Q: The target is the ribonuclease VapC: MFLDTSAIIEYFLEGPEYERISAALATGSQFFVSPTVVFEATTVLAGKRRIEVDDATKLVLDFLTELNAEILPATRDTALAALDAFSRYGKGRHPARLNFGDCFSYAGAKASGAALLYVGEDFRRTDLA

The starting antibody Fv, numbered sequentially along each chain, is: VH: QVQLQESGAEVMKPGASVKISCKATGYSSRNRKIEWVKQRPGHGLEWIGEIDLQSGSAYYNEKFKGKATFTADTSSNTAYMQLSSLTSEDSAVYYCARDHLLQSYWGQGTTLTVSS VL: DIELTQSPATLSVTPGDSVSLSCRASQSIRISLHWYQQKSHESPRLLIKYTIFKASGIPSRFSGSGSGTDFTLSINSVETEDFGMYFCQQSYSRTPTFGGGTKLEIK

This is the structural model for those sequences.
């Protein structure tokens, strides 16, 4: 299961889909993220909770360690897959309106062969829905 | 759901040893550390240490080195804590606990009474 | 070891009152401060982890704040099920320690 930033933030901030996300994290057995997810989750959490970036970094990394999540490397192929995602589903090109982070989460889910765990509307209009 | 089930209450004589078990059950928990906590009336909560159920690696509060010894049985997901050379100061409720993400799971507690 | 000092030792209130419980650390523990509730003859229950993050199923009337050395657990409009002991715990050092507790009791 590839974790999009939106799923991680939903879990920490107890958003409307918290129960669905919490259940998925409890029953899943193989978790993946990308470096873009680590960065975005950390910066969003730090901003929304007004905590230092170093503290938010520790929280996010500890969370991933407890899940035994693999942080997938960002490579040339990752960049090309994210650009393909943007061409197909990108903001200004498709109703899904995938942004920078979304395209890399899409690429990571495709590269790992994993289902995407997310919240919100963006991925619902893709073939990863 | 993660659950921690401890062994039953114990009444022991001074100088004896006792072994308390903590069996972890539940779906898909990947966190393998079990922590042990002592609670005496009037003395609050004291962290004893932790053990990794897979590797058997243990870390102890310096205060409990020589008193507590942790072991683990990976095949049954069970942690053990042995308390040696028991004194009345060891009479307490002993909890096992597991942290997982933003949750904490606790056993029901094992009451140890050391009577002379 | 890092000492945690909780105050007050006892807090007597009427249901519906709002209260604040204090935990002070002997040195900075950044945000590595956790709050537990323990009712008579029960195991501790995690309320808040890392100063501000509520555990699953914890009512919205519970909140945490602080950083560094001074931390607060707030209960907005105390309910009858909230009476019991409250402990803070730090995990900043490799050896976690607990505060002495605050008893929340009915007035």
């Amino acid at each position: 299961m590839f974790l999009d930033t939106s799923a991680i933030i939903e879990y920490f901030l107890e958003g409307p889909e918290y129960e669905r996300i919490s259940a998925a994290l409890a029953t899943g057995s193989q978790f993946f993220v990308s470096p873009t997810v680590v960065f975005e989750a950390t910066t969003v959490l730090a901003g929304k909770r007004r905590i230092e970036v170093d503290d938010a970094t520790k929280l996010v990394l500890d969370f991933l360690t407890e899940l035994n999540a693999e942080i997938l490397p960002a490579t040339r192929d990752t960049a090309l897959a994210a650009l393909d995602a943007f061409s197909r589903y990108g903001k200004g090109r498709h109703p899904a309106r995938l942004n920078f982070g979304d395209c890399f989460s899409y690429a990571g889910a495709k590269a790992s062969g994993a289902a995407l765990l997310y919240v919100g509307e963006d991925f619902r209009r893709t073939d990863l829905a | 759901q993660v659950q921690l089930q401890e062994s039953g209450a114990e009444v022991m004589k001074p100088g004896a040893s006792v072994k308390i078990s903590c069996k972890a059950t539940g779906y898909s928990s990947r966190n393998r550390k079990i922590e042990w906590v002592k609670q005496r009336p009037g003395h609050g909560l004291e962290w004893i240490g932790e053990i990794d159920l897979q590797s058997g690696s243990a870390y102890y509060n310096e205060k409990f080195k020589g008193k507590a010894t942790f072991t683990a049985d990976t095949s049954s997901n069970t942690a053990y804590m042995q308390l040696s050379s028991l004194t009345s100061e060891d009479s307490a409720v002993y909890y096992c606990a597991r942290d997982h993400l933003l949750q904490s799971y606790w056993g029901q507690g094992t009451t140890l009474t050391v009577s002379s | 070891d890092i000492e945690l000092t909780q105050s007050p030792a006892t807090l007597s209130v009427t249901p519906g009152d709002s209260v604040s419980l204090s935990c002070r650390a002997s040195q900075s523990i950044r945000i590595s401060l956790h709050w537990y509730q323990q009712k008579s003859h029960e195991s501790p229950r995690l309320l808040i982890k890392y100063t501000i993050f509520k555990a699953s199923g914890i009512p919205s009337r519970f909140s945490g704040s602080g950083s560094g050395t001074d931390f607060t657990l707030s209960i907005n409009s105390v309910e009858t099920e909230d009476f019991g002991m409250y402990f803070c715990q730090q995990s900043y050092s490799r050896t976690p320690t607990f505060g002495g507790g605050t008893k929340l009791e009915i007035k």

A: Every structure and binding effect here is computed rather than measured.

Q: The first design combines heavy L101I and light Y50W. The leucine touches target Y11, L25, F63, E66 and L67, and the tyrosine touches target L59. What happens?

A: Predicted binding is weaker, so the start remains the template, the best design so far. Isoleucine keeps the same partners and tryptophan gains some, but light F53 and S56 lose contacts. The bigger ring may disturb its loop, though neither swap is isolated.

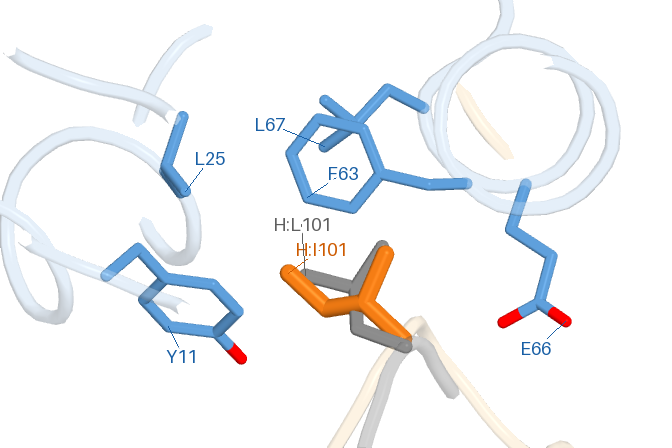
Heavy L101I near target Y11 and F63, with the old side chain gray, the new orange and target residues blue. Throughout, dashed lines are the polar contacts of just the one model drawn; the text counts only contacts that most of the models share.

Q: Light I31 rests against target D55 and L59. What about I31Y?

A: Predicted binding is much weaker, and no reliable pose emerges. The ring may be too bulky here.

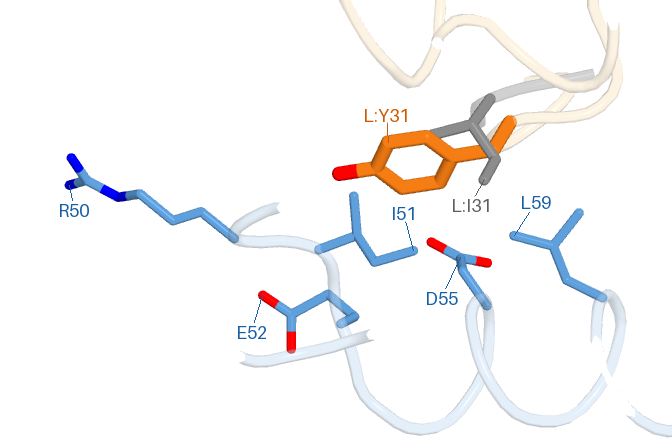
Light I31Y near target D55 and L59.

Q: Heavy S28 grazes target A26 to G28, while light F53 packs against target F12, L45, R49 and L59. How do heavy S28M and light F53M fare?

A: They give much weaker predicted binding. The pose shifts, heavy M28 finds no steady partner, and light M53 keeps only target F12 and L59. Methionine probably fills the ring's space poorly, although either swap could contribute.

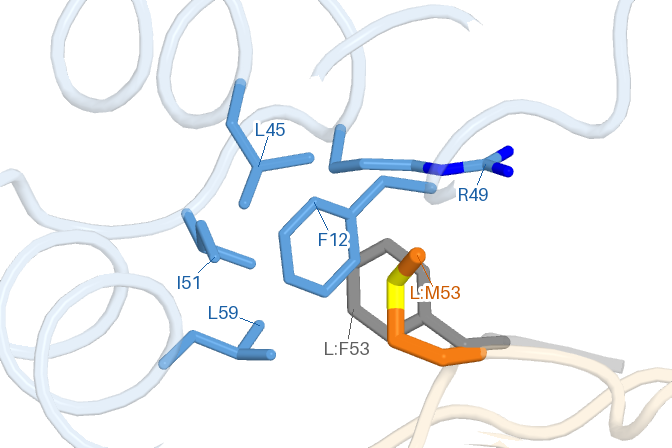
Light F53M near target F12, L45, R49 and L59.

Q: Light A55 only brushes target E14. What does A55E do?

A: Predicted binding is stronger, and this becomes the template. The glutamate still hardly meets target E14, while heavy L101 repacks against target F12 and gains a backbone hydrogen bond to target Y11. Any benefit seems indirect.

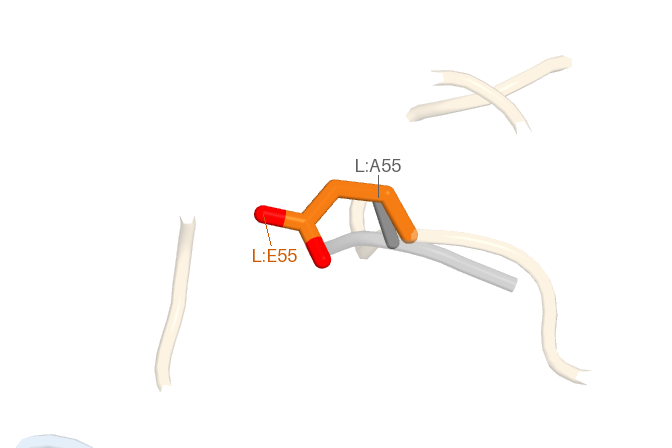
Light A55E, with no target residue close enough to draw.

Q: Heavy L101 now lies against target F12, L59, D62 and F63, and light S32 skims target K58. What about heavy L101V with light S32Y?

A: The pair is predicted to bind more weakly. Light Y32 hydrogen-bonds to target D55, but valine loses target F12, L59 and D62. It may be too short, though the swaps are not separated.

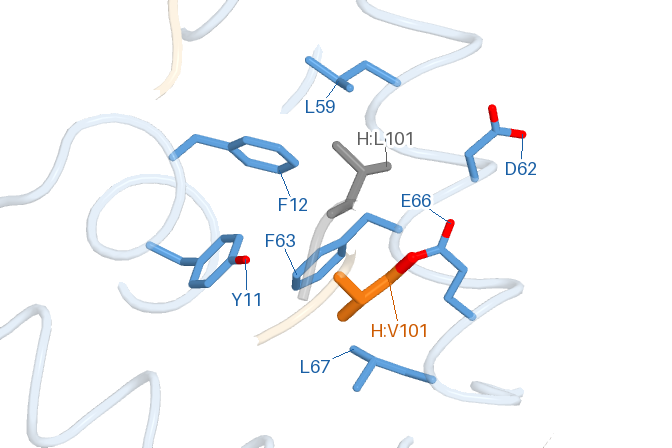
Heavy L101V near target F12, L59 and F63.

Q: And heavy L101F alone, in that same patch?

A: Predicted binding weakens. The ring reaches target Y11, F12, L59, F63 and E66, but the backbone hydrogen bond to target Y11 disappears. Shape probably matters more than added hydrophobic surface.

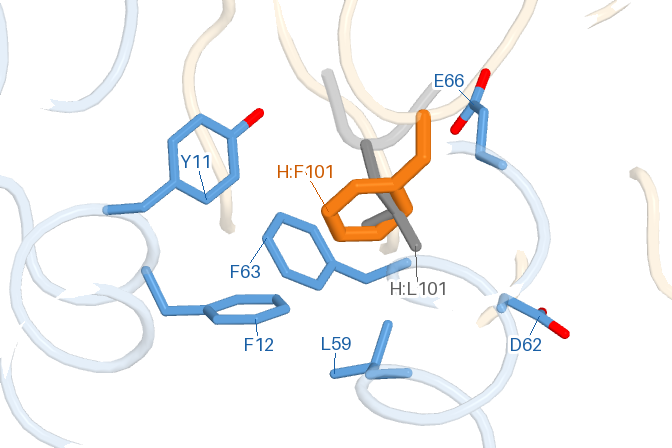
Heavy L101F near target Y11, F12 and F63.

Q: Heavy G26 has no steady partner, and heavy Y27 touches target A26. How do G26R and Y27W do?

A: Weaker binding is predicted. Neither new residue settles on the target, and heavy L101 loses target F12, so the added bulk seems to buy nothing.

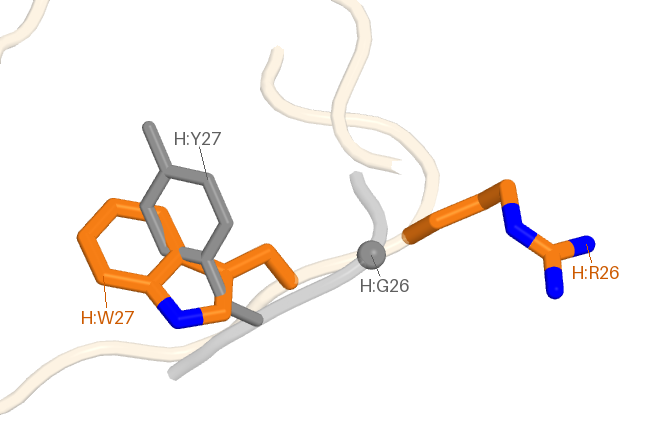
Heavy Y27W and G26R, with the old binder laid onto the new pose and no target residue close enough to draw.

Q: Heavy L102 contacts target L25, F63, E66 and L67. What follows from L102Y?

A: Predicted binding comes out weaker. Tyrosine reaches target Y11, F12 and L59, just the partners that heavy L101 loses. It appears to displace its neighbour.

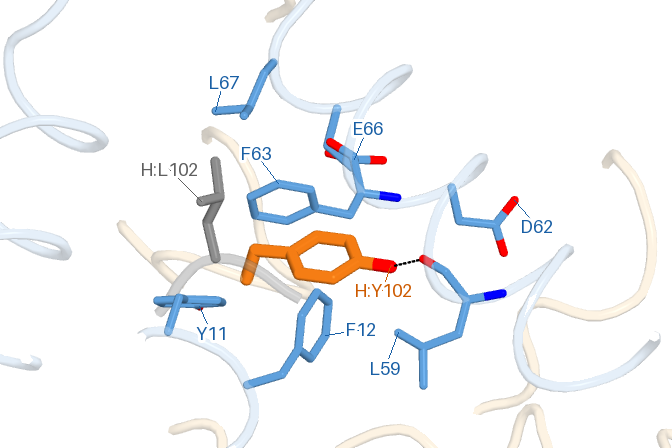
Heavy L102Y near target Y11, F12, L59 and F63.

Q: Light Y50 sits against target L59 and hydrogen-bonds to target D62, while light Y92 grazes target K58. What about Y50F with Y92K?

A: Together they weaken predicted binding. Phenylalanine keeps target L59 but lacks the hydroxyl for target D62, and lysine makes no lasting contact. Either loss could matter.

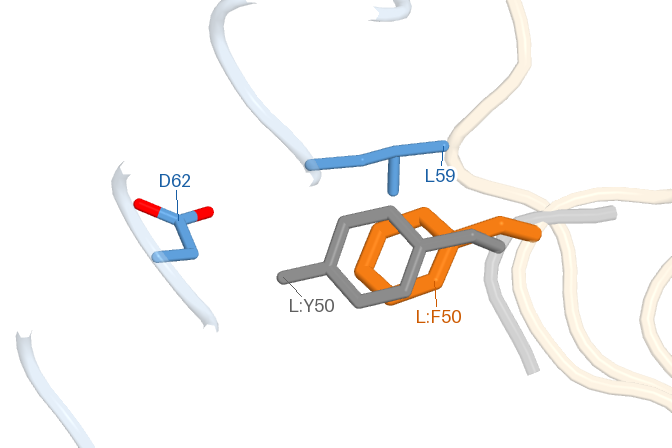
Light Y50F near target L59 and D62.

Q: Take heavy Y27F with light Y50G, F53L and E55D. The old residues respectively meet target A26; L59 and D62; F12, R49 and L59; and, faintly, E14. What results?

A: Predicted binding is far weaker. The pose moves, light G50 scarcely reaches target L59, light L53 loses target R49, and the other two have no steady contact. Removing both light-chain rings is a plausible cause.

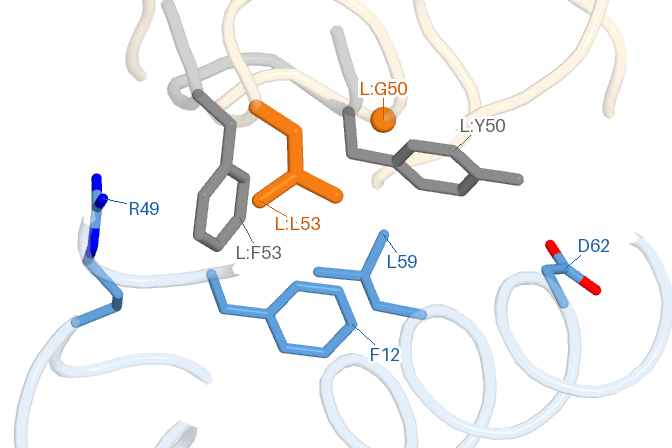
Light F53L and Y50G near target F12, R49, L59 and D62.

Q: Light I31 touches target D55 in the template. Does I31V matter?

A: Yes, predicted binding is much weaker. Valine still touches target D55, and although heavy L101 loses target F12, the contacts don't explain so large a drop.

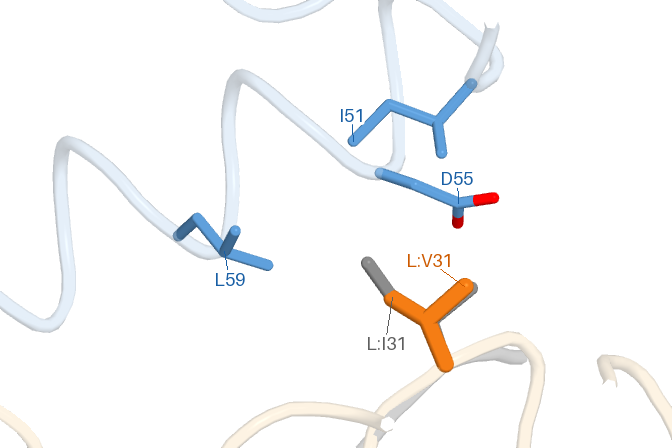
Light I31V near target I51, D55 and L59.

Q: What about light F53R, replacing the ring against target F12, R49 and L59?

A: It makes predicted binding weaker. Arginine forms salt bridges with target D62 and E66, but leaves target R49 and L59 as the pose shifts. Charge pairing apparently cannot replace the ring's packing.

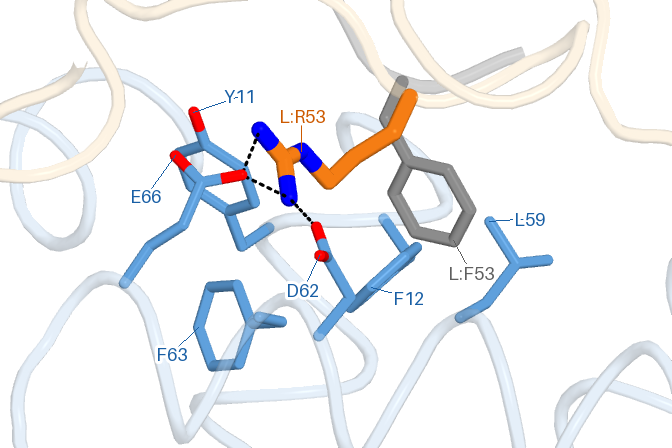
Light F53R near target F12, D62 and E66, with the old binder laid onto the new pose.

Q: Next come heavy G26N, N31L and L101Y with light I52F. Heavy G26 is free, heavy N31 bonds to target S29's backbone, heavy L101 fills the patch around target F63, and light I52 holds target R49. How does this fare?

A: Far weaker binding is predicted. The hydrogen bonds to target S29 and R49 vanish, and heavy Y101 bonds to target D62 but loses target F12. Several losses may add up.

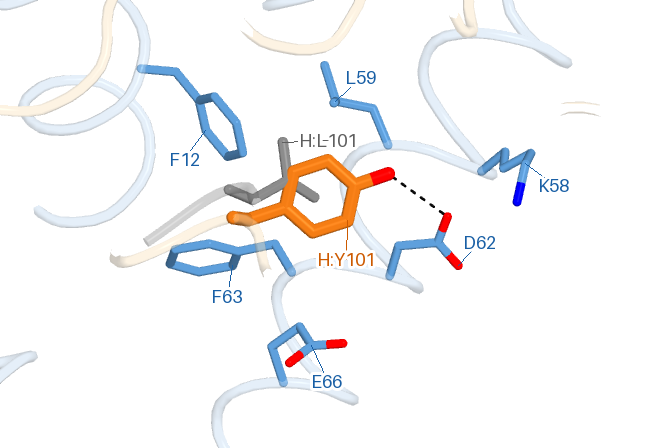
Heavy L101Y near target F12, D62 and F63.

Q: Heavy H100 and Q103 make backbone hydrogen bonds to target E66 and Y11, respectively. What do H100T and Q103E do?

A: They strengthen predicted binding, and both enter the template. Threonine hydrogen-bonds to target E66 and packs against it. A small hydroxyl side chain may suit that carboxylate enough to offset heavy E103's nearby negative charge, but neither swap is tested alone.

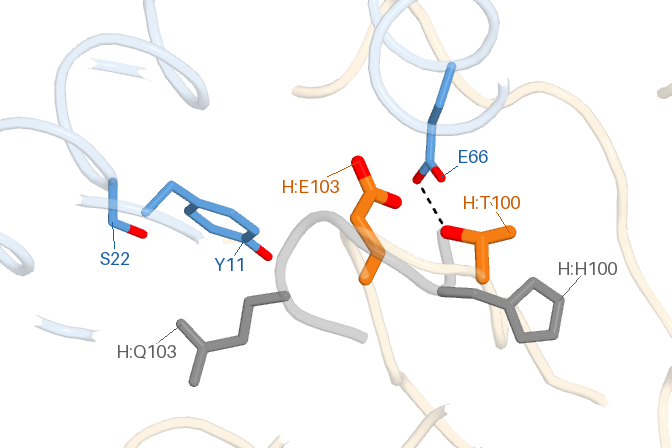
Heavy H100T and Q103E near target Y11, S22 and E66.

Q: Consider heavy L101S with light Y50T, I52V and F53Y. Between them, the old residues cover target F12, L45, R49, L59, D62, F63 and E66. What happens?

A: Predicted binding is much weaker, with no dependable placement. Making several packing residues more polar probably undermines the hydrophobic core.

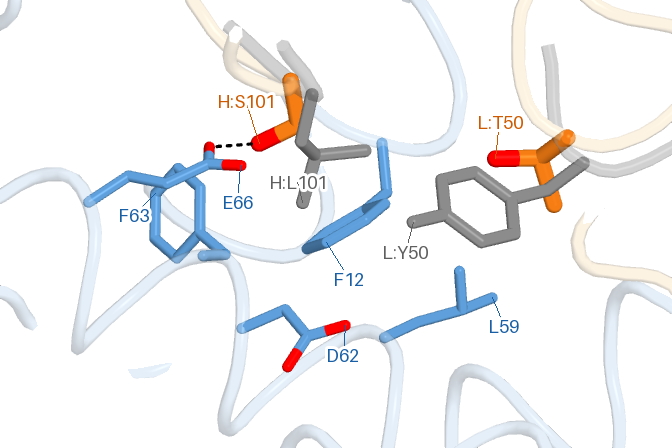
Heavy L101S and light Y50T near target F12, L59 and F63.

Q: And heavy N31H, T100Y and L101E with light I31H? Heavy N31 grazes target E66, heavy T100 bonds to it, heavy L101 touches target F12, D62 and F63, and light I31 meets target D55.

A: The prediction is far weaker binding, and the pose is uncertain. Glutamate may be repelled by target D62 and E66, though any of the swaps could contribute.

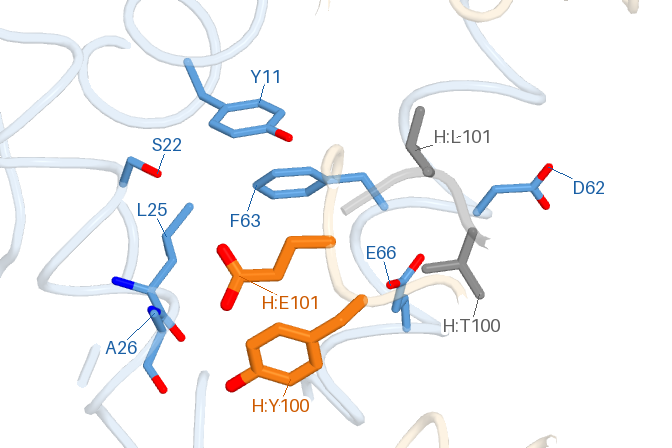
Heavy L101E and T100Y near target D62, F63 and E66, with the variant laid onto the template's pose.

Q: What about heavy Q54E, D99M and L101I with light I52V? The first two positions have no steady contact, heavy L101 packs as before, and light I52 holds target R49.

A: Predicted binding is stronger, and all four swaps are kept. Heavy I101 adds packing with target L59 and a backbone hydrogen bond to target Y11, while light V52 keeps target R49 and adds I51. Heavy E54 and M99 have no steady partners. Snugger packing is plausible, but heavy L101I and light I52V also appear in designs predicted to be weaker, so no single swap earns the credit.

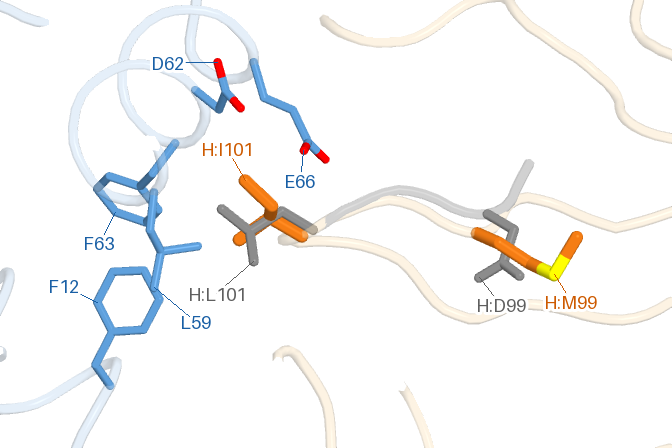
Heavy L101I and D99M near target F12, L59, F63 and E66.

Q: Which design is best overall?

A: That one, with far stronger predicted binding than the start. It carries heavy Q54E, D99M, H100T, L101I and Q103E, plus light I52V and A55E: VH: QVQLQESGAEVMKPGASVKISCKATGYSSRNRKIEWVKQRPGHGLEWIGEIDLESGSAYYNEKFKGKATFTADTSSNTAYMQLSSLTSEDSAVYYCARMTILESYWGQGTTLTVSS VL: DIELTQSPATLSVTPGDSVSLSCRASQSIRISLHWYQQKSHESPRLLIKYTVFKESGIPSRFSGSGSGTDFTLSINSVETEDFGMYFCQQSYSRTPTFGGGTKLEIK

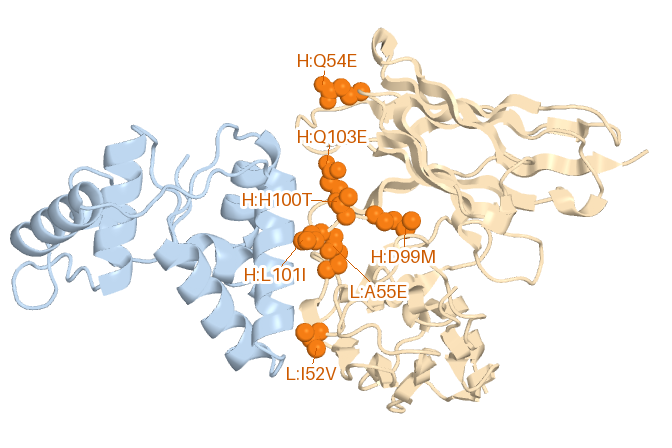
The final complex, with the target pale blue, the binder pale orange and side chains that differ from the start as orange spheres.

Q: What does this target want from a binder?

A: The predictions favor leucine or isoleucine at heavy 101 and leucine at heavy 102, covering the helical patch of target Y11, F12, L59, F63 and L67. Beside them, the small polar heavy T100 engages target E66. On the light chain, they favor aromatic Y50 and F53 near target L59, isoleucine at 31 beside target D55, and a branched aliphatic residue at 52 against target R49. Light R30 and K54, never varied, supply salt bridges to target D55 and E14.

They argue against rings at heavy 101 or 102, resizing light I31 and replacing light F53. With less certainty, since the swaps come in groups, they also disfavor smaller or polar residues at heavy 101 and changes to light Y50.